Biochemist: The target is a RAMA domain-containing protein from Actinomadura, possibly just one domain of it: MIGFGDDPNSVLRRLAGLNATVSPRVGNRVEDQPNEHKDGKLLPLIEAGRLRAGDMLIWRRPRKKETYRATVTERGCIRLEDGEVFTDPSPAAAKLAGQQTNGWDAWKFDGTKLNDLK

The starting binder is a nanobody, numbered sequentially rather than by an antibody scheme: QVQLVESGGGLVQAGGSLRLSCAASGSISSDDVMGWYRQAPGKQRELVAAITSDKPFPYADSVKGRFTLSRDNAKNTVYLQMNSLKPEDTAVYYCNVMSDKQYWGQGTQVTVSS

Predicted structure:
């Protein structure tokens, strides 16, 4: 019966504090970030003093019990937690949600929607 | 309102360890994000580590494996254990609480000498 479904990796993770799951194909390619050098849609907010490079954007999804994070780049792009950089807040949010999403309403800085910083 | 009390910074030799703590008081929910940013001279502020009540954020790549963030929800306190410190970790470290507003500590200097 030791053929139960209990996962030895969950015990190991608990003891070692590691995510022991080895992803067979960690895909891909977020190290190539050509967008990091482009002017992003948040750049006017940086120029107006409403945002700064390095600021954290937060998107809370209470129904999903999820919180997403991103940082503002020097040129006004959005960098997600996995390192991928987007020039526009909406595609960044859409990637996280798995569906079309208005990132200007989703992402907040200091409790204020990006759309309300305009 | 939230008030933050930071401690634990200082001067340490490369390879050494420090433990930062930040106790938050006031109206804090377990859903609030608590964590640490750092800013070195001439550099932009960067997120180091942050945690909600139910899951941690990924650490900055430069500190993975060396820094560990933990949170004591009963005390509304976060601890940043910093091991194997390098000169490039030298910065002012700021505690941050993010609820419907952001709250920042005054910062604590960490200096790692070679």
């Amino acid at each position: 019966m030791i053929g139960f479904g209990d996962d030895p990796n969950s015990v190991l993770r608990r003891l070692a504090g590691l995510n022991a799951t080895v992803s067979p194909r960690v895909g891909n390619r977020v190290e190539d970030q050509p967008n990091e050098h482009k002017d992003g849609k948040l750049l006017p907010l940086i120029e107006a003093g409403r945002l700064r490079a390095g600021d954290m954007l937060i998107w809370r999804r209470p129904r999903k019990k999820e919180t997403y994070r991103a940082t503002v780049t020097e040129r006004g792009c959005i960098r997600l937690e996995d390192g991928e950089v987007f020039t526009d807040p909406s595609p960044a949010a859409a990637k996280l949600a798995g569906q079309q999403t208005n990132g200007w309403d989703a992402w907040k800085f200091d409790g204020t929607k990006l759309n309300d910083l305009k | 309102q939230v008030q933050l009390v930071e401690s634990g910074g200082g001067l340490v030799q490369a390879g050494g360890s420090l433990r930062l703590s930040c106790a938050a008081s006031g109206s804090i929910s377990s859903d609030d994000v608590m964590g640490w940013y750092r800013q070195a001279p001439g550099k932009q502020r960067e997120l180091v580590a942050a945690i909600t009540s139910d899951k941690p954020f990924p650490y900055a790549d430069s500190v993975k494996g060396r820094f560990t963030l933990s949170r004591d929800n009963a005390k509304n306190t976060v601890y940043l254990q910093m091991n194997s410190l390098k000169p490039e970790d030298t910065a002012v470290y700021y505690c941050n609480v993010m609820s419907d507003k952001q709250y920042w500590g005054q910062g604590t200097q960490v200096t790692v000498s070679s």

How does it sit?

Structural biologist: The structures and binding changes here are all computed, not measured. Framework Tyr37, CDR2 Phe57 and CDR3 Met98 gather around target Met56. Gln44 hydrogen-bonds to target Glu74, Arg45 forms a salt bridge with target Asp55, and the Gln102 backbone bonds to target Asp110. Each mutant is compared with its parent, the best design up to that point.

Biochemist: Rate Val33Ala as positive, negative or null for predicted affinity.

Structural biologist: Null, most likely. In CDR1, valine grazes target Ile58, while alanine, in a shifted pose, grazes target Arg69. Neither seems to contribute much, and the parent stays.

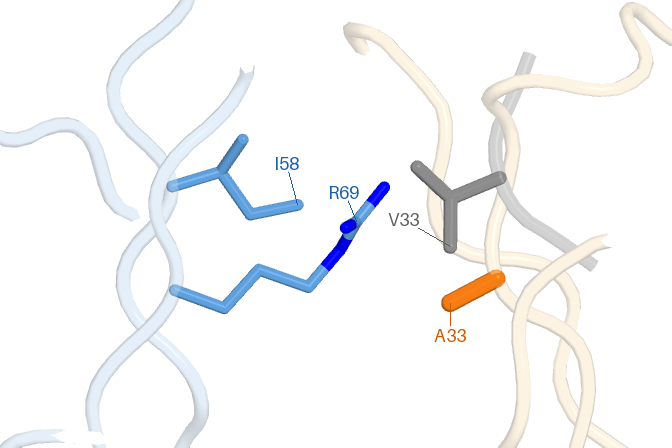
Val33Ala beside target Ile58 and Arg69, with the old side chain gray, the new one orange and target residues blue. Here and below, any dashes link polar atoms that lie close in one sampled model; the text follows the consensus of the predictions, so the two can differ.

Biochemist: How would you describe the impact of Asp100Arg with Gln102Met?

Structural biologist: Negative, the prediction says. In the parent's CDR3, Asp100 brushes target Asp110 and Gly111, and Gln102 rests against that aspartate. The mutant cannot be placed reliably, and neither replacement can be blamed alone.

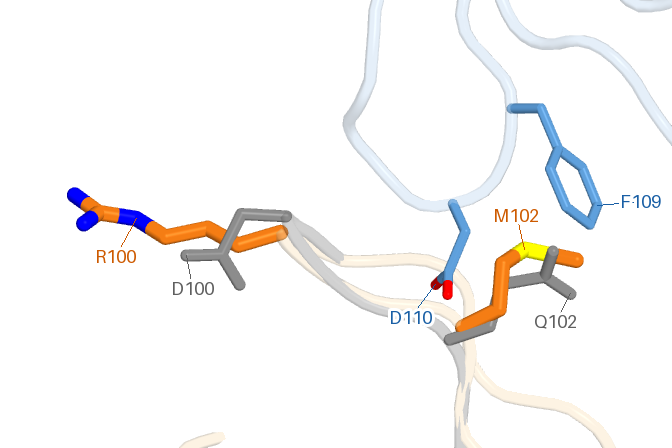
Asp100Arg and Gln102Met laid onto the parent's pose, with target Phe109 and Asp110.

Biochemist: Is Asp54Tyr predicted to strengthen or weaken binding?

Structural biologist: Predicted to weaken it, leaving the binding position uncertain. Asp54, in CDR2, has no consistent target partner, so the contacts don't explain this.

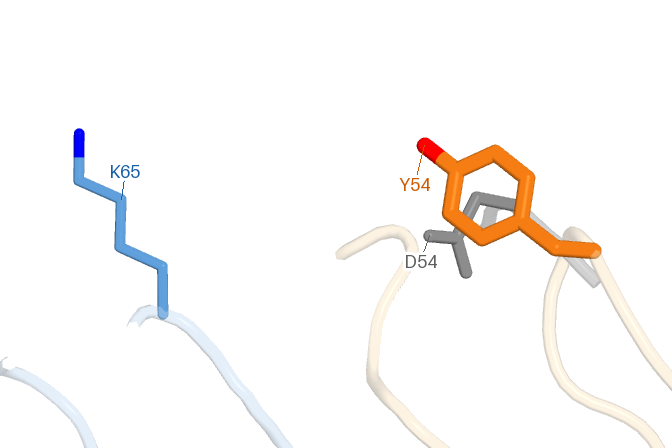
Asp54Tyr with target Lys65.

Biochemist: How do you rate Asp100Gln?

Structural biologist: Most likely negative for predicted affinity. Aspartate only skims target Asp110 and Gly111, yet glutamine yields no convincing complex. With target Arg60 and Lys108 in the vicinity, I suspect the negative charge matters.

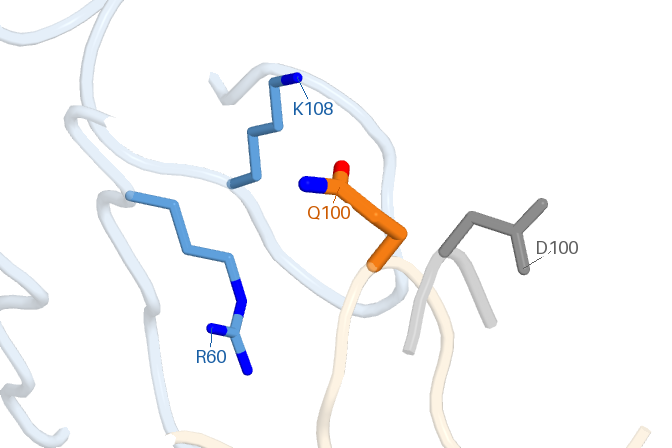
Asp100Gln with target Arg60 and Lys108.

Biochemist: What is the impact of Asp54Ser with Pro56Ala?

Structural biologist: Predicted to be negative, with no dependable placement. Neither CDR2 residue steadily touches the target in the parent. The loop's shape might depend on them, but that is conjecture.

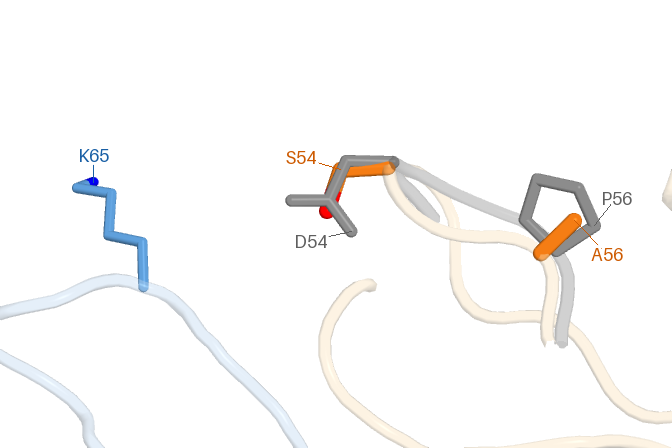
Asp54Ser and Pro56Ala laid onto the parent's pose, with target Lys65.

Biochemist: Does Ser99Ile with Asp100Glu strengthen or weaken binding?

Structural biologist: It is predicted to strengthen it, and becomes the parent. Ser99 has no regular partner, whereas the Ile99 backbone bonds to target Arg60. Glu100 turns a glancing contact into a backbone-to-backbone hydrogen bond with target Gly111. The binder shifts, losing Arg45's salt bridge. Both new bonds use the binder's main chain, so CDR3 may simply sit better.

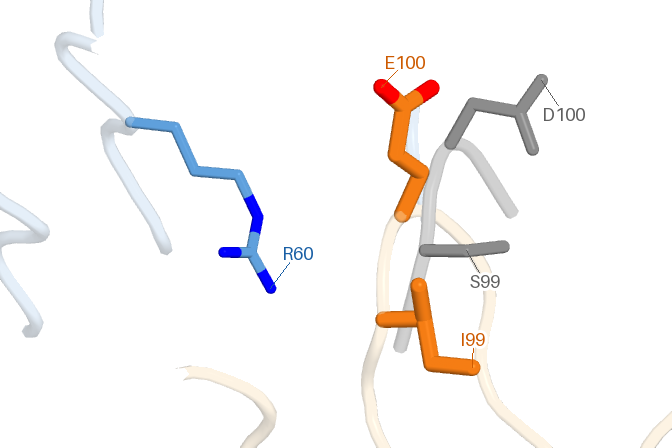
Ser99Ile and Asp100Glu with target Arg60.

Biochemist: Rate Val33Phe with Phe57Asp.

Structural biologist: Strongly negative for predicted affinity, with no credible pose. Val33 and Phe57 both lie against target Met56 and Arg69, and Phe57 also meets target Glu81. Aspartate would remove that ring and bring like charges together, while phenylalanine at 33 might crowd the patch. Either could be responsible.

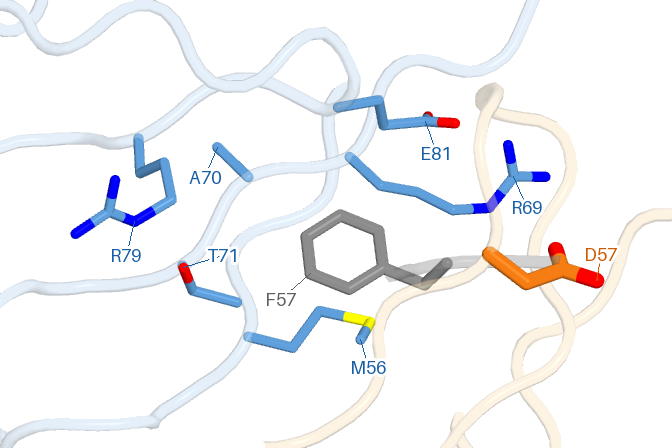
Phe57Asp laid onto the parent's pose, with target Met56, Arg69, Thr71 and Glu81.

Biochemist: How would you describe the impact of Met98Ala?

Structural biologist: Positive in the prediction, so it is carried forward. Methionine contacts target Met56 and Ile58, while alanine keeps only the former. The smaller side chain may let the binder resettle: Tyr37 now bonds to the backbone of target Gly54, and Arg45 meets target Arg52 and regains its bridge to target Asp55. Ile99 loses its backbone bond.

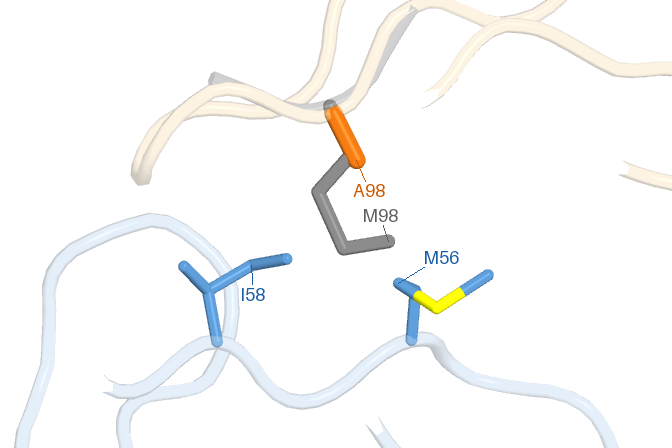
Met98Ala with target Met56 and Ile58, the old binder laid onto the new pose.

Biochemist: Is Glu100Gln expected to strengthen or weaken binding?

Structural biologist: Expected to weaken it. The salt bridge to target Lys108 becomes an ordinary hydrogen bond, and the backbone bond to target Asp110 goes, though contacts with target Arg60 and Gly111 remain. Glutamine is nearly glutamate's shape, which again points to charge.

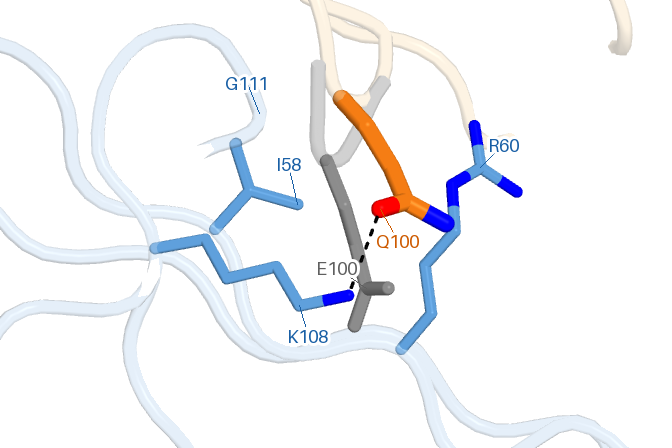
Glu100Gln with target Ile58, Arg60, Lys108 and Gly111.

Biochemist: Positive, negative or null for Asp31Ser with Pro56Gln?

Structural biologist: Null, as modelled, so the parent stays. CDR1 position 31 bonds to target Arg69 through its backbone, which serine can do too. Position 56 remains without a steady partner, and Lys55 gains contact with target Glu81 to no evident benefit.

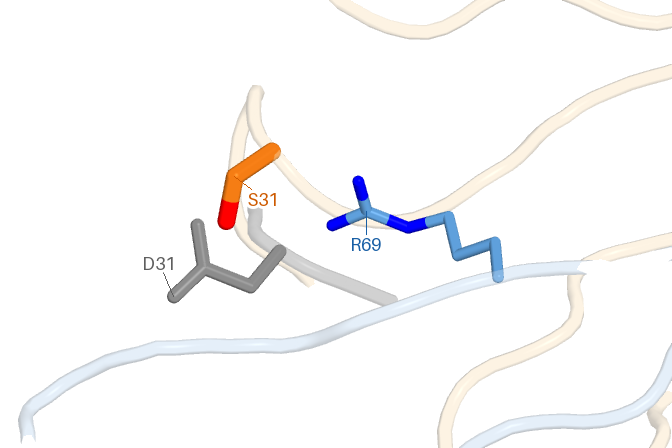
Asp31Ser with target Arg69.

Biochemist: What impact does Ser53Met with Lys101Tyr have?

Structural biologist: A negative one, by prediction. Position 53, in CDR2, has no stable contact either way. In CDR3, tyrosine leans on target Asp110 and Gly111, which lysine only grazes. Asp31 gains contact with target Thr67, but Glu100 comes off target Arg60. The two replacements' effects can't be separated here.

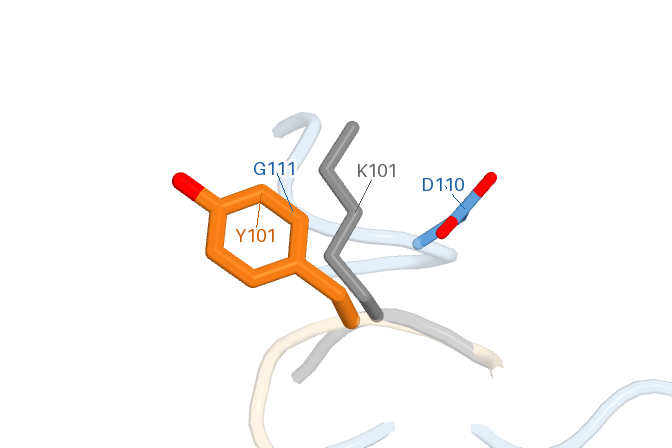
Lys101Tyr with target Asp110 and Gly111.

Biochemist: Would Asp32Glu with Lys55Tyr strengthen or weaken binding?

Structural biologist: It is predicted to weaken it. Asp32, in CDR1, has a salt bridge to target Arg60, whereas the longer glutamate merely brushes target Arg69. Tyr55 reaches target Leu12, where lysine has no steady partner. The lost bridge may outweigh that gain.

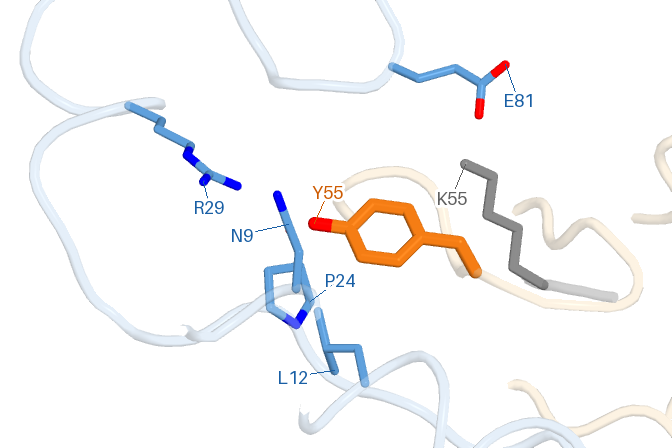
Lys55Tyr with target Asn9, Leu12, Pro24, Arg29 and Glu81.

Biochemist: Rate Phe57Trp.

Structural biologist: Strongly positive for predicted affinity, giving a new parent. Phenylalanine touches target Met56, Arg69 and Glu81. Tryptophan spreads over target Arg69, Ala70, Thr71, Leu80 and Glu81, bonding to that glutamate's backbone and, through its own backbone, to the arginine. Its broader ring and NH donor plausibly explain the gain. Elsewhere the contacts rearrange: Asp31's backbone bond moves to target Thr67, Lys55's backbone bonds to target Arg69, and Tyr37 loses its hydrogen bond.

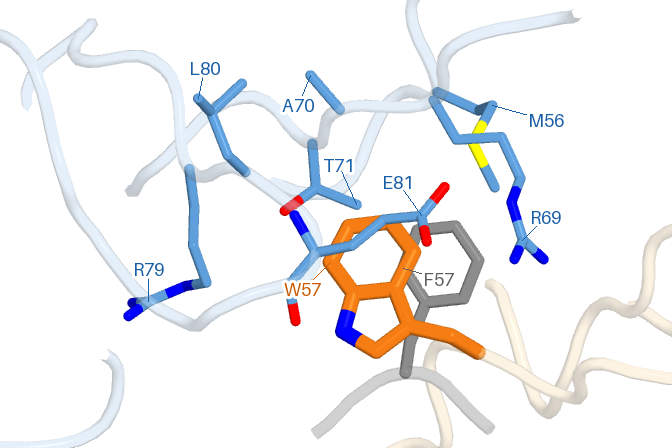
Phe57Trp with target Met56, Arg69, Ala70, Thr71, Leu80 and Glu81.

Biochemist: How would you describe Pro58Tyr with Ile99Gln?

Structural biologist: Positive for modelled binding, and both are kept. In CDR2, proline's contact with target Met56 gives way to tyrosine against target Arg79, a good partner for an aromatic ring. Ile99 rests on target Arg60, while glutamine just grazes target Ile58. Asp31 and Tyr37 recover their earlier bonds, Lys55 loses its own, and framework Leu47 meets target Gly54. The credit belongs to the pair.

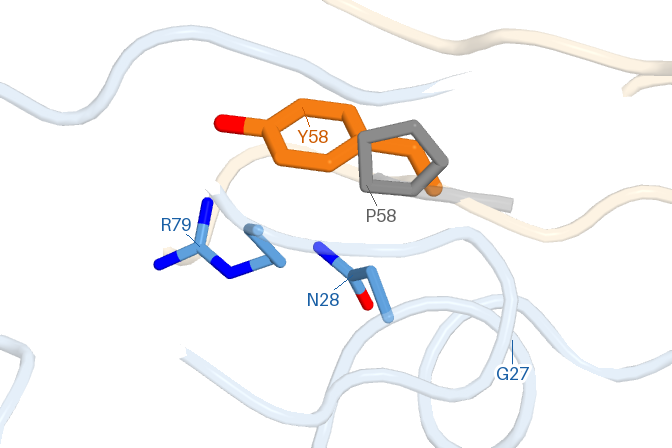
Pro58Tyr with target Gly27, Asn28 and Arg79, the old binder laid onto the new pose.

Biochemist: Does Asp31Glu with Gln102Asn strengthen or weaken binding?

Structural biologist: Neither; predicted binding stays about the same, and the parent stands. Glu31 adds a salt bridge to target Arg69. The shorter Asn102 keeps its backbone bond to target Asp110, but loses the packing there and the bond to target Met56's backbone. Gain and loss may cancel.

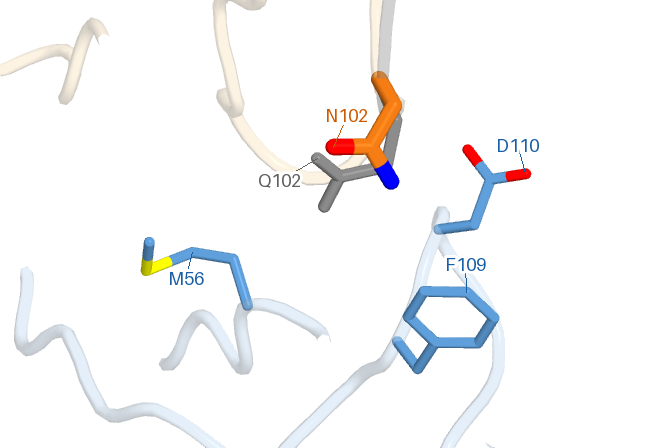
Gln102Asn with target Met56, Phe109 and Asp110.

Biochemist: Rate Lys101Tyr on its own.

Structural biologist: Most likely null for predicted affinity, so it isn't kept. Lysine already lies against target Asp110, and tyrosine adds target Gly111, but Glu100 loses its contact with target Arg60 and one backbone bond. That casts suspicion on Ser53Met in the earlier pair, although the parent differs.

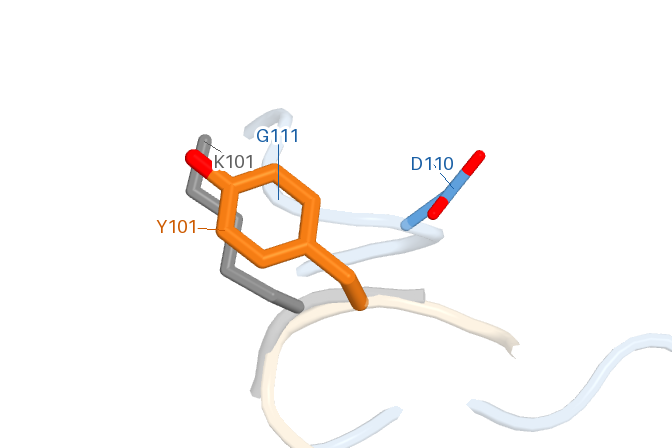
Lys101Tyr beside target Asp110 and Gly111.

Biochemist: What is the impact of Asp32Gln with Tyr59Gln?

Structural biologist: Strongly negative, as computed. Position 32 goes from no steady partner to brushing target Arg69, and CDR2 position 59 trades a light touch on target Asn28 for others on target Ser23, Pro24 and Arg25. CDR1 gains bonds to target Arg60, but Thr52 loses its bond to target Glu81, Ala98 leaves target Ile58, and Glu100 loses its backbone bond to target Asp110. Those central contacts may matter more.

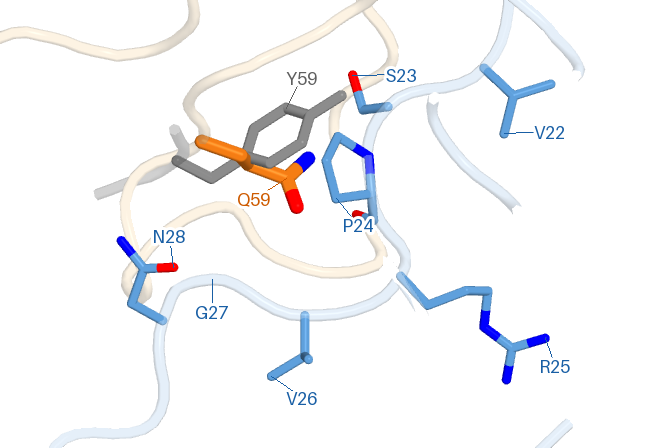
Tyr59Gln with target residues Val22 through Asn28.

Biochemist: Is Tyr59Phe with Gln102Glu predicted to strengthen or weaken binding?

Structural biologist: Predicted to weaken it greatly, with no trustworthy pose. Tyr59 only skims target Asn28, whereas Gln102 bonds to target Met56's backbone and sits against target Asp110. Glutamate cannot donate that bond and may repel the aspartate, though losing the tyrosine hydroxyl could also contribute.

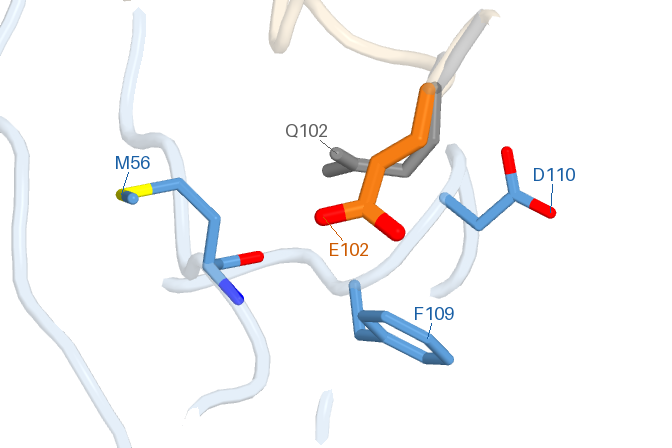
Gln102Glu laid onto the parent's pose, with target Met56, Phe109 and Asp110.

Biochemist: How do you rate Asp31Ile with Tyr59Leu?

Structural biologist: Negative for predicted affinity. Position 31 loses its backbone bond to target Arg69, and position 59 moves from target Asn28 onto target Phe4. Asp32 gains a salt bridge to target Arg69, but Thr52 and Trp57 both lose hydrogen bonds to target Glu81, which may be the greater cost.

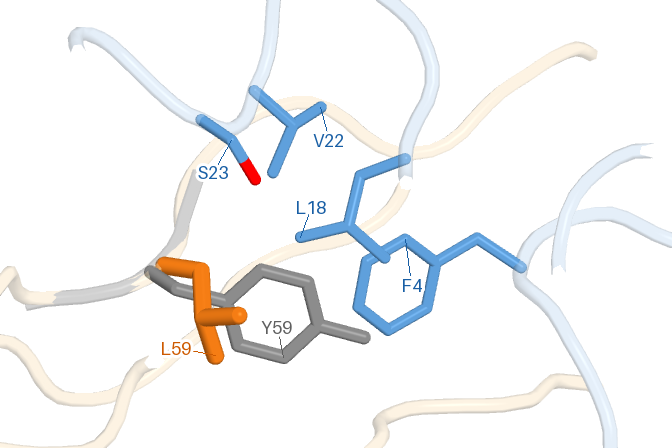
Tyr59Leu with target Phe4, Leu18, Val22 and Ser23, the old binder laid onto the new pose.

Biochemist: Which design comes out best overall?

Structural biologist: The one carrying Phe57Trp, Pro58Tyr, Met98Ala, Ser99Gln and Asp100Glu. It is predicted to bind far better than the start, with a confidently modelled interface: QVQLVESGGGLVQAGGSLRLSCAASGSISSDDVMGWYRQAPGKQRELVAAITSDKPWYYADSVKGRFTLSRDNAKNTVYLQMNSLKPEDTAVYYCNVAQEKQYWGQGTQVTVSS

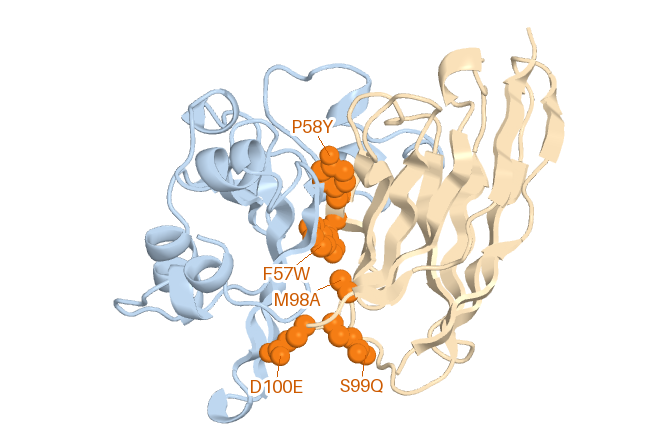
The whole final complex, target pale blue and binder pale orange, with side chains that differ from the start as orange spheres.

Biochemist: So what does this target want from a binder?

Structural biologist: The predictions favor covering the strands around target Met56, Arg69 and Thr71, with polar anchors around them. Single replacements support tryptophan at binder position 57, hydrogen-bonded to target Glu81; a small alanine at 98, against target Met56 and Ile58; and an acid at 100, where glutamate pairs with target Lys108. Tyr58, against target Arg79, is supported only together with Gln99. Thr52, Gln102 and the backbone of 31 supply hydrogen bonds, and the framework joins in through Tyr37, Leu47, and salt bridges from Arg45 and Asp61 to target Asp55 and Arg29.

They disfavor neutralizing position 100 or putting tyrosine at 54. Less certainly, because the replacements come in pairs, they argue against acids at 57 or 102 and against changing Asp32 or Tyr59. New contacts at the rim tend not to help predicted binding when the bonds to target Glu81 or the contacts of binder Glu100 are lost in exchange.